The target is a helix-turn-helix domain from Myroides odoratus.

Target sequence: MGYHTPTGKYVCIFLTLLKICNYKIIEIMSLKEEIAQKLKARRIELGLTMEELAILVWGDPAKRAQISNYENGKRAFSLDTLELFLEALQMNLILQNK

Starting nanobody binder (VHH), numbered sequentially along the chain: QVQLQESGGGLVQAGGSLRLSCAASGQTSGIVASGWFRQAPGKEREFVALIRQDGGKTYYADSVQGRFTISRDNAETTVYLQMNSLKPEDTAVYYCAALLRRPEYSRRMYLYWGQGTQVTVSS

Modelled complex:
């Protein structure tokens, strides 16, 4: 059973304190995680392996594990490192005013 | 730009050896590393070996460590892959690769590829 909220969303009765019956659970994703997802998606789009990307970023195929850590959100980018990734992946960073 | 031409591929029996060569021509002064990748049918392209121009440090995939040796002739801009103790699992198209830095307005590196040379290892 559900009821209407001020936002137009429905709520299931078995979780009456939460708006999840007719909603997706809203996952809050950090900027680090969002960037990691976008960079990984672009790498796959370009057909690059993690070793190839490590070569493009640092000239060092042994750093493929670092690529994995960045793509999984386990490691935060420094701005310098992010710039190297963006260059290797042919991407731009755009900052927009709200 | 840079052009890469592989040679030395062919058919060899298991346990045998082959030496691949990769001749680079064109704008070769920007090369910072050179190496080899391979792709077997139905498999993802796989890193094999890399040698850096600066200092000559070498890198190998675990699957070829101790059997393959990458080297470079500094005078001729040619990179070699000596492949010993070959196994049927080494059968693939081998691609030469060169990593170039264009230092103008970008820290971007470019990875250039040759056309590939077939290596077939029969049992």
């Amino acid at each position: 059973m559900g009821y209407h909220t001020p936002t137009g969303k429905y709520v299931c009765i078995f979780l009456t304190l939460l708006k999840i019956c007719n909603y997706k659970i809203i996952e809050i994703m950090s900027l680090k995680e969002e960037i990691a997802q976008k960079l990984k998606a672009r790498r796959i789009e370009l057909g690059l392996t993690m070793e190839e990307l490590a070569i493009l970023v640092w000239g060092d195929p042994a750093k493929r594990a670092q690529i994995s850590n960045y793509e999984n959100g386990k490691r935060a980018f420094s701005l310098d490192t992010l710039e190297l990734f963006l260059e290797a992946l042919q991407m731009n960073l755009i900052l927009q005013n709200k | 730009q840079v052009q890469l031409q592989e040679s030395g591929g062919g058919l060899v029996q298991a346990g045998g050896s082959l030496r691949l060569s990769c001749a680079a021509s064109g704008q070769t002064s920007g090369i910072v590393a050179s190496g080899w990748f391979r792709q077997a049918p139905g498999k993802e392209r796989e890193f094999v070996a890399l040698i850096r121009q600066d200092g000559g440090k070498t890198y190998y995939a675990d699957s070829v460590q101790g059997r393959f040796t990458i080297s470079r002739d500094n005078a001729e801009t040619t990179v070699y892959l000596q492949m010993n103790s070959l196994k049927p699992e080494d059968t693939a198209v081998y691609y030469c690769a060169a990593l170039l830095r264009r230092p103008e307005y970008s820290r971007r590196m470019y990875l250039y590829w040759g056309q590939g040379t077939q290596v077939t290892v029969s049992s």

All structures and effects on binding described here are computed predictions, not measurements.

## Mutant 1: R108->K/M109->I

The CDR3 double mutant R108->K/M109->I underperforms the starting design in silico. Originally, binder R108 rests against target Q90, while binder M109 only grazes target I55 and L56. Although charge and hydrophobicity are conserved, the mutant cannot be placed reliably on the target, and neither mutation can be singled out. The starting design remains the baseline.

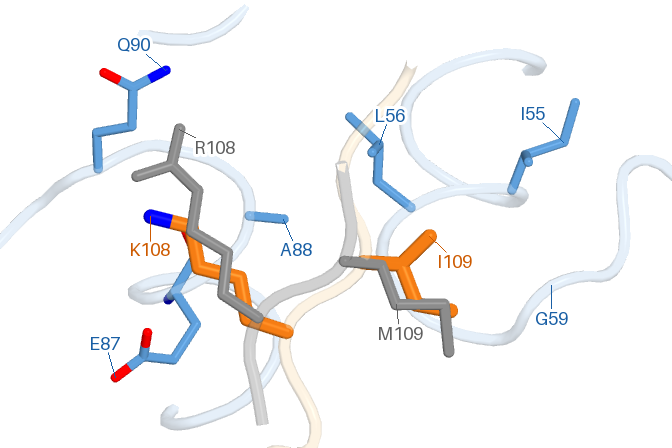
R108->K/M109->I overlaid on the earlier pose near target I55, L56 and Q90, with old side chains in gray, new ones in orange and target residues in blue. In every panel, a dashed line is a polar contact in that particular model; the text counts only contacts that most of the models share.

## Mutant 2: R52->D/M109->R

R52->D/M109->R is predicted to be roughly neutral, and the baseline is unchanged. In CDR2, binder R52 donates a hydrogen bond to the backbone of target G59, which the short, acidic D52 cannot do. Meanwhile, binder R109 lies against target L56 and hydrogen-bonds to the backbone of L56 and V57. Binder L111 gains contact with target L56 as binder L99 loses it. Gains and losses may simply cancel.

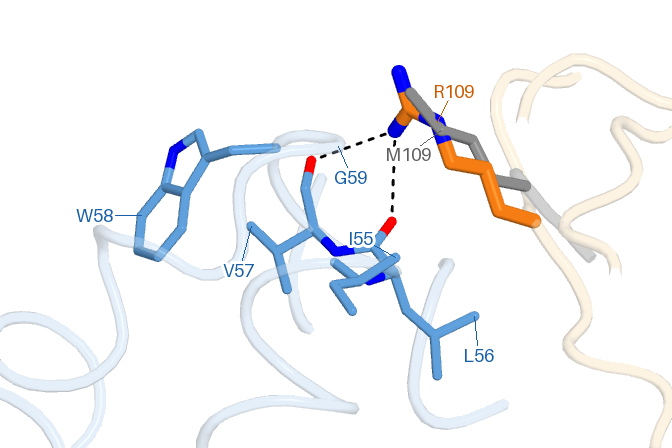
M109->R beside target I55, L56, V57, W58 and G59.

## Mutant 3: L99->I/R107->K

By the score, L99->I/R107->K is inferior to the baseline and is not retained. Both positions belong to CDR3: binder L99 covers target I55 and L56, while binder R107 contacts target E83 and L84 and forms a salt bridge with E83. No dependable pose emerges for the mutant. Side-chain shape may matter at either position, beyond hydrophobicity or charge.

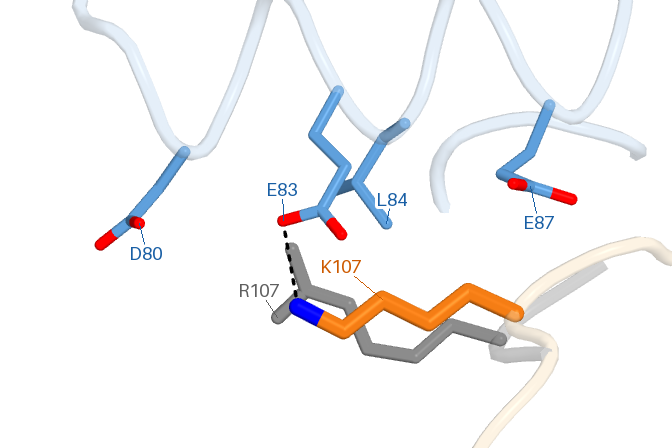
R107->K with target D80, E83, L84 and E87.

## Mutant 4: R108->F

R108->F outperforms the baseline in silico and replaces it. Binder F108 gives up the arginine's contact with target Q90 and settles against the helical target residues E83, L84 and E87. Its flat ring probably suits the surface formed by the leucine and the aliphatic portions of the two glutamates. Elsewhere, binder R102 forms a salt bridge with target E87, binder M109 reaches target W58 and binder F47 meets target I55, although binder L99 loses target L56.

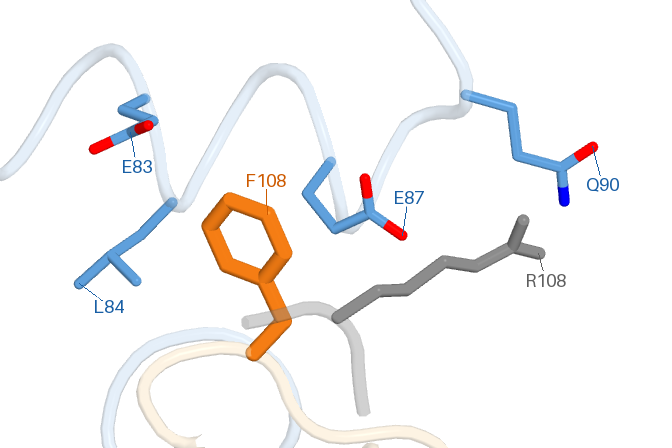
R108->F with target E83, L84, E87 and Q90.

## Mutant 5: Y59->G/R107->Y

Y59->G/R107->Y is predicted to be strongly deleterious, so the baseline stands. Binder Y59, in CDR2, lies across the target loop residues D60, P61 and A62, and glycine removes this side chain altogether. A neutral tyrosine at binder position 107 cannot preserve the salt bridge to target E83. The mutant has no credible pose, and either loss could be responsible.

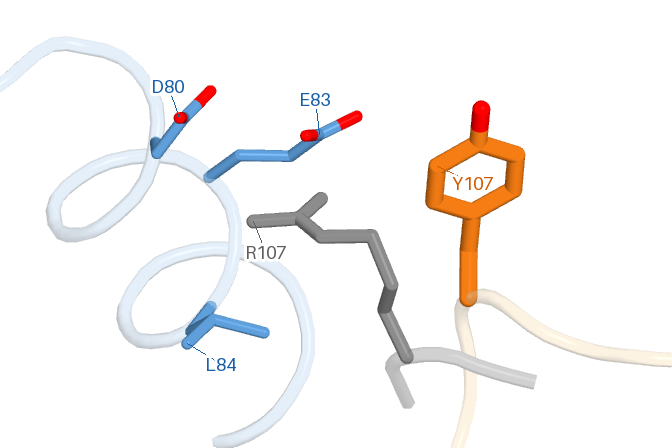
R107->Y superimposed on the earlier pose, near target D80, E83 and L84.

## Mutant 6: R102->N/Y105->V

The CDR3 mutant R102->N/Y105->V is superior by the score and becomes the baseline. Binder N102 gives up the salt bridge to target E87, and binder position 105 makes no persistent target contact as either tyrosine or valine. The contacts do not explain the gain, but they do show that this salt bridge is dispensable in the modelled complex.

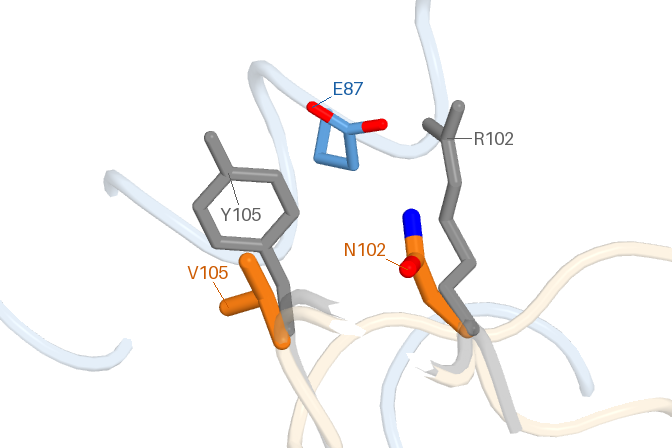
R102->N/Y105->V with target E87.

## Mutant 7: M109->R

Introduced alone, M109->R underperforms in silico and is not carried forward. Binder R109 keeps the methionine's contact with target W58, extends onto L56 and hydrogen-bonds to the backbone of V57. The added contacts do not account for the decline. One possibility is that, in this background, they fail to repay the cost of partly burying a charge.

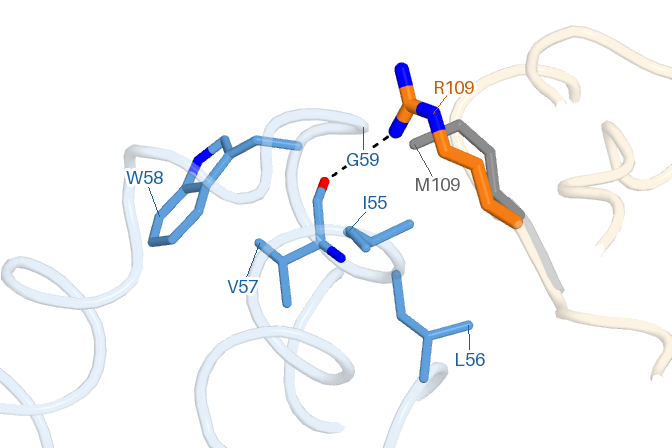
M109->R alongside target L56, V57 and W58.

## Mutant 8: Y59->H/Y110->G

Y59->H/Y110->G is far inferior to the baseline by the score and is discarded. Histidine offers a smaller, more polar ring where binder Y59 covers target D60, P61 and A62. Binder Y110 only brushes target L56, but glycine there could loosen CDR3. The model finds no convincing pose, leaving the two effects unresolved.

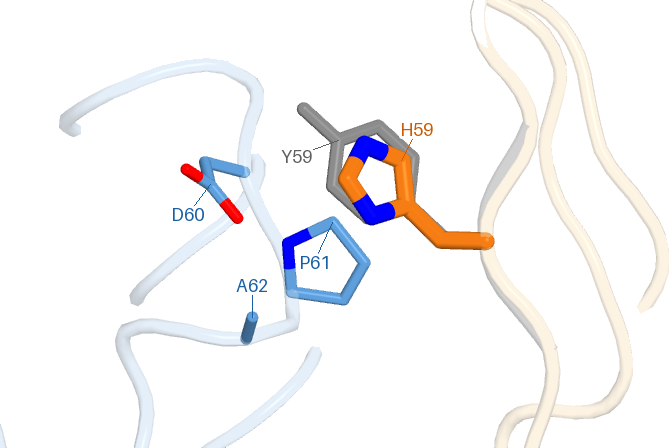
Y59->H overlaid on the earlier pose, beside target D60, P61 and A62.

## Mutant 9: Y59->K

The single mutation Y59->K is predicted to be deleterious, and the baseline keeps its tyrosine. Binder K59 still touches target D60 and P61 and adds a salt bridge to D60, but loses A62. Binder framework residues R45 and F47 also gain hydrogen bonds, to target G47 and E51 respectively. A ring laid across this proline-containing loop appears to be worth more than a charge pair, which probably competes with water.

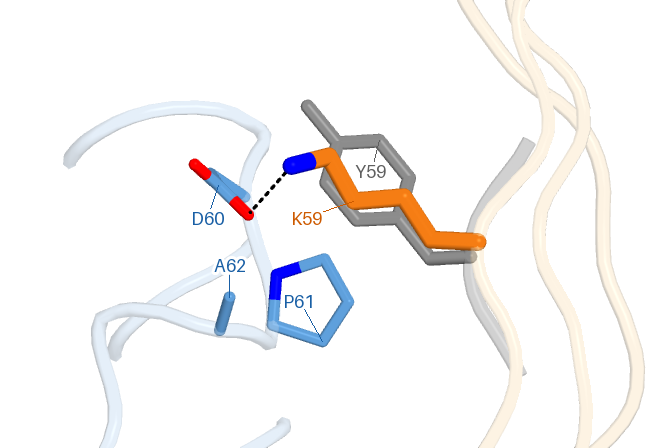
Y59->K with target D60, P61 and A62.

## Mutant 10: L50->Y/M109->R

L50->Y/M109->R outperforms the baseline in silico, and both mutations are adopted. In CDR2, binder L50 touches only target P61, whereas Y50 spans I55 and P61 and hydrogen-bonds to the G59 backbone. Binder R109 lies along target L56, W58 and G59 and bonds to the V57 backbone. Binder R52 loses its own bond to target G59, and binder F47 loses target I55, so the tyrosine seems to take over both roles.

Because M109->R alone underperforms on the same baseline, L50->Y makes the difference in the presence of R109. Whether it would do as well with methionine at binder position 109 is untested.

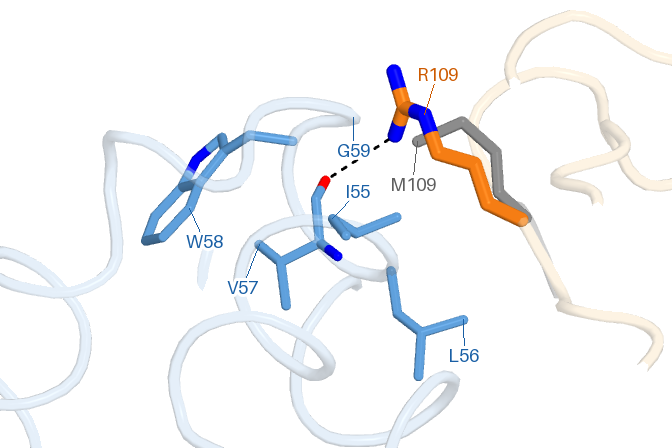
M109->R next to target L56, V57, W58 and G59.

## Mutant 11: Y59->I/F108->K

A strongly deleterious effect is predicted for Y59->I/F108->K, which is not kept. Binder I59 retains target P61 but loses D60 and A62. Binder K108 makes only glancing contact with target E87, where the phenylalanine covered E83, L84 and E87. Two aromatic contacts shrink at once, so their shares are unknown, but a positive charge near the glutamates does not compensate.

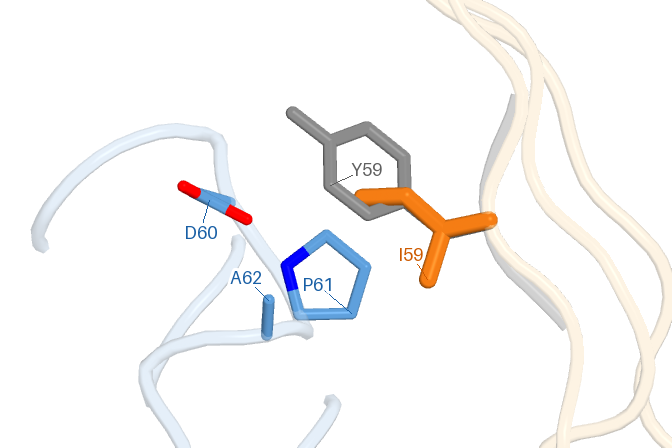
Y59->I with target D60, P61 and A62.

## Mutant 12: V32->E/E104->K

V32->E/E104->K is predicted to be beneficial and becomes the new baseline. Neither binder position 32, in CDR1, nor 104, in CDR3, holds a lasting contact with the target before or after mutation. The gain therefore has no direct explanation at the interface. Altered loop conformation or longer-range electrostatics could contribute, and neither mutation can be credited individually.

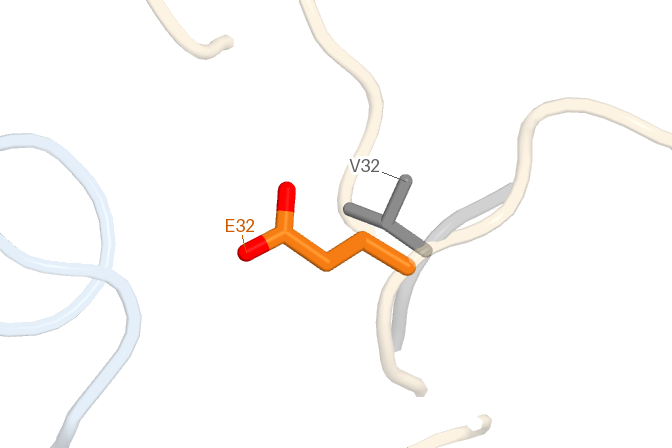
V32->E, with no target residue close enough to be drawn.

## Mutant 13: R52->N

R52->N performs on a par with the baseline in silico and is not adopted. In this background, binder R52 only skims target G59, and N52 makes no stable contact. Binder Y59 also loses target D60. With binder Y50 supplying the hydrogen bond to target G59, the arginine appears to contribute little.

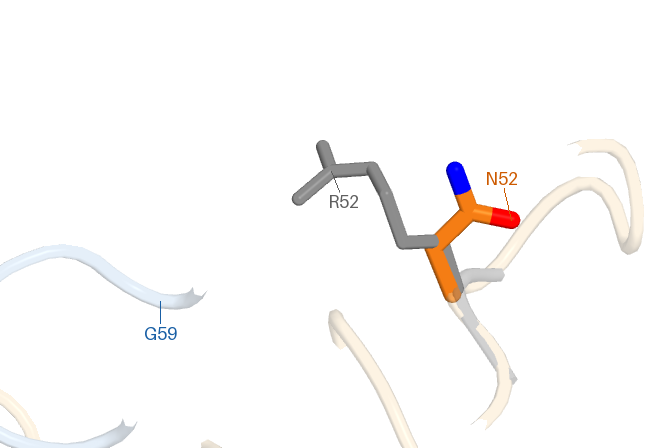
R52->N near target G59.

## Mutant 14: L99->S/L100->V

The score places L99->S/L100->V below the baseline, which is retained. Binder L99 sits against target I55, which the small, polar serine hardly reaches, and binder position 100 has no steady contact in either form. Binder F37 and L111 move onto target I55, and binder R45 bonds to the target G47 backbone, but binder Y50 loses its hydrogen bond to target G59. The rearrangement seems a poor substitute for the original packing.

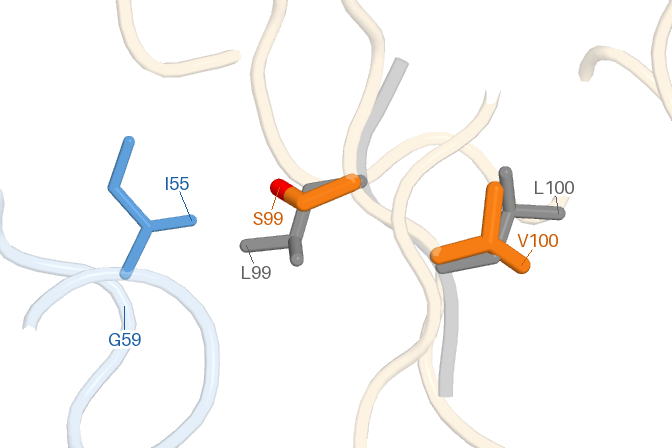
L99->S/L100->V with target I55 and G59.

## Mutant 15: L99->S

On its own, L99->S also underperforms in silico and is set aside. Contact with target I55 again fades, binder F37 and R45 make the same new contacts, and the bond from binder Y50 to target G59 is again lost. The serine is thus sufficient for a decline without L100->V. Leucine probably both shields target I55 and helps maintain the geometry that binder Y50 needs.

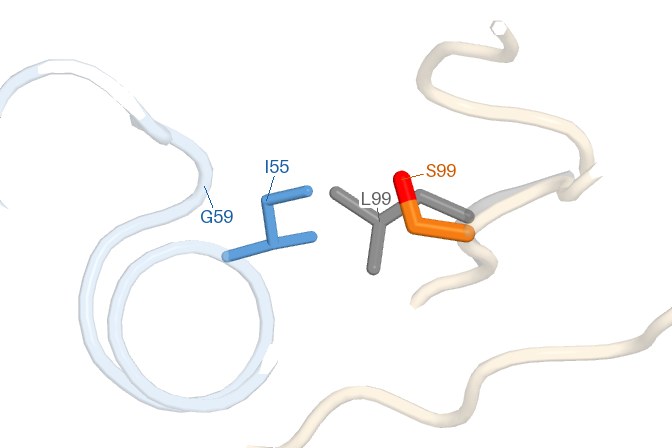
L99->S with target I55 and G59.

## Mutant 16: F108->L

F108->L is markedly inferior by the score, and the baseline is unchanged. Binder L108 still touches target L84 and E87 but no longer reaches E83. New contacts, including a hydrogen bond from binder Y110 to target E87 and packing of binder L111 on target I55, do not make up the deficit. This isolated mutation suggests that hydrophobicity is not enough, and that the helix face favors the breadth of an aromatic ring.

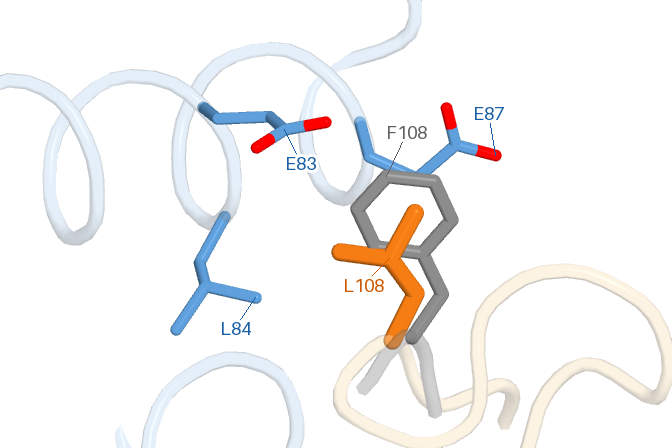
F108->L against target E83, L84 and E87.

## Mutant 17: S34->I/V105->G

S34->I/V105->G underperforms by a wide margin in silico and is dropped. Neither binder position 34, in CDR1, nor 105, in CDR3, engages the target steadily in either design. Binder framework residues F37, E44 and R45 even gain contacts, with target I55, T49 and G47 respectively. The contacts leave the loss unexplained, though isoleucine might crowd its neighbors or glycine might make CDR3 too flexible.

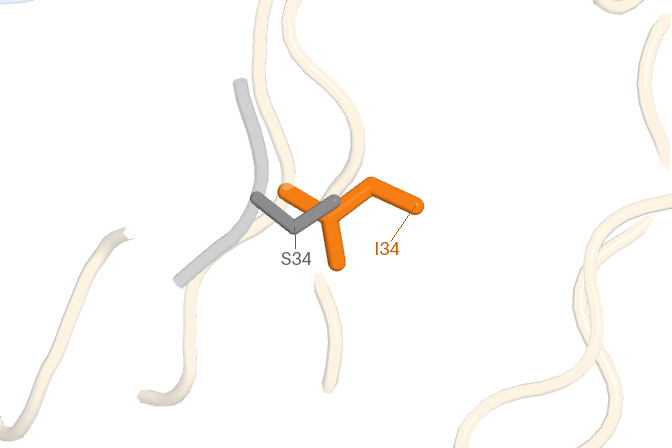
S34->I, with no target residue near enough to be shown.

## Mutant 18: L99->Y

L99->Y is predicted to be highly deleterious, so leucine stays. Binder Y99 still contacts target I55, but binder L111 loses target E52. The larger ring may push neighboring CDR3 residues out of place. Taken with the serine mutants, this suggests a space that suits a medium-sized hydrophobic side chain.

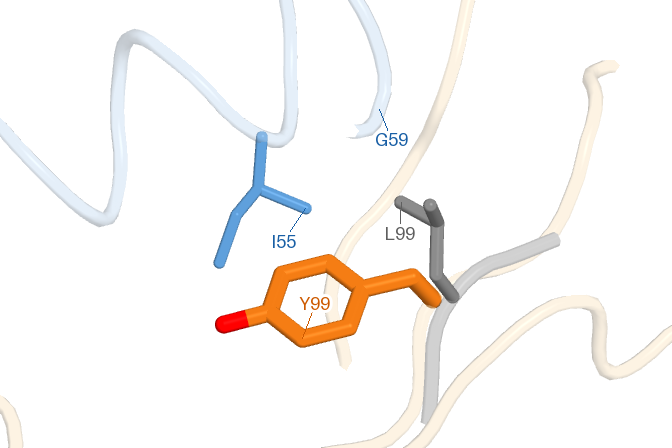
L99->Y with target I55 and G59.

## Mutant 19: Y50->A/R109->S

Y50->A/R109->S proves far inferior by the score and is not retained. The mutations truncate two binder side chains that together cover target I55, L56, W58, G59 and P61 and hydrogen-bond to the backbone of V57 and G59. No reliable pose remains. This supports the importance of the pair without separating their contributions.

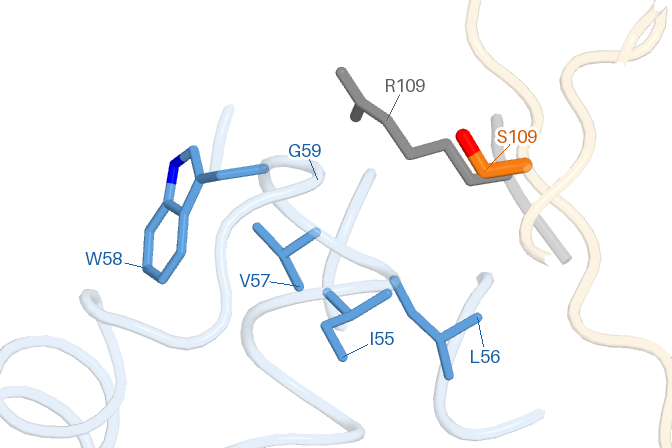
R109->S superimposed on the earlier pose, near target I55, L56, V57, W58 and G59.

## The final design and the target's preferences

The best design is mutant 12, which carries V32->E/L50->Y/R102->N/E104->K/Y105->V/R108->F/M109->R. It far outperforms the starting design in silico, although its interface is predicted with only moderate confidence.

Final sequence: QVQLQESGGGLVQAGGSLRLSCAASGQTSGIEASGWFRQAPGKEREFVAYIRQDGGKTYYADSVQGRFTISRDNAETTVYLQMNSLKPEDTAVYYCAALLRNPKVSRFRYLYWGQGTQVTVSS

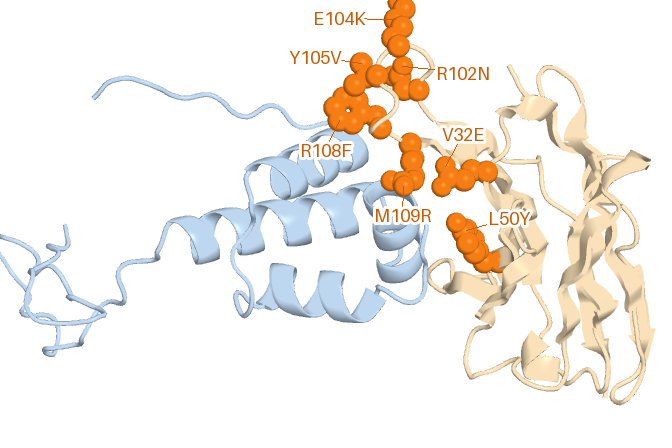
The final complex, with the target in pale blue, the binder in pale orange and the side chains that differ from the start as orange spheres.

The predictions favor a binder that covers two neighboring surfaces. The first runs from target E51 to A62, along a helix and the following loop. Here they favor leucine at binder position 99 against target I55, and tyrosines at binder positions 50 and 59 around target P61, with Y50 also bonding to the target G59 backbone. Binder R109 adds a bond to the target V57 backbone, but is part of an improvement only alongside Y50. Binder F37, L111 and W113 surround target E52, which pairs with binder R45, while binder F47 covers target E51 and P61. None of these five supporting positions is tested by mutation.

The second surface is the helix face bearing target E83, L84 and E87. It favors a phenylalanine ring at binder position 108. The adjacent binder R107 forms a salt bridge with target E83 and is worth keeping, although it is replaced only in double mutants.

The predictions argue against shrinking or enlarging binder L99, replacing the rings at binder positions 59 and 108, or truncating Y50 and R109 together. Every mutant that introduces glycine also fares much worse, though always with a second mutation. Extra salt bridges are an unreliable guide, since the one to target D60 accompanies a decline and the one to target E87 is lost in an improved design. Binder position 52 tolerates change in the backgrounds examined, while loop positions without steady target contact can shift the prediction in either direction.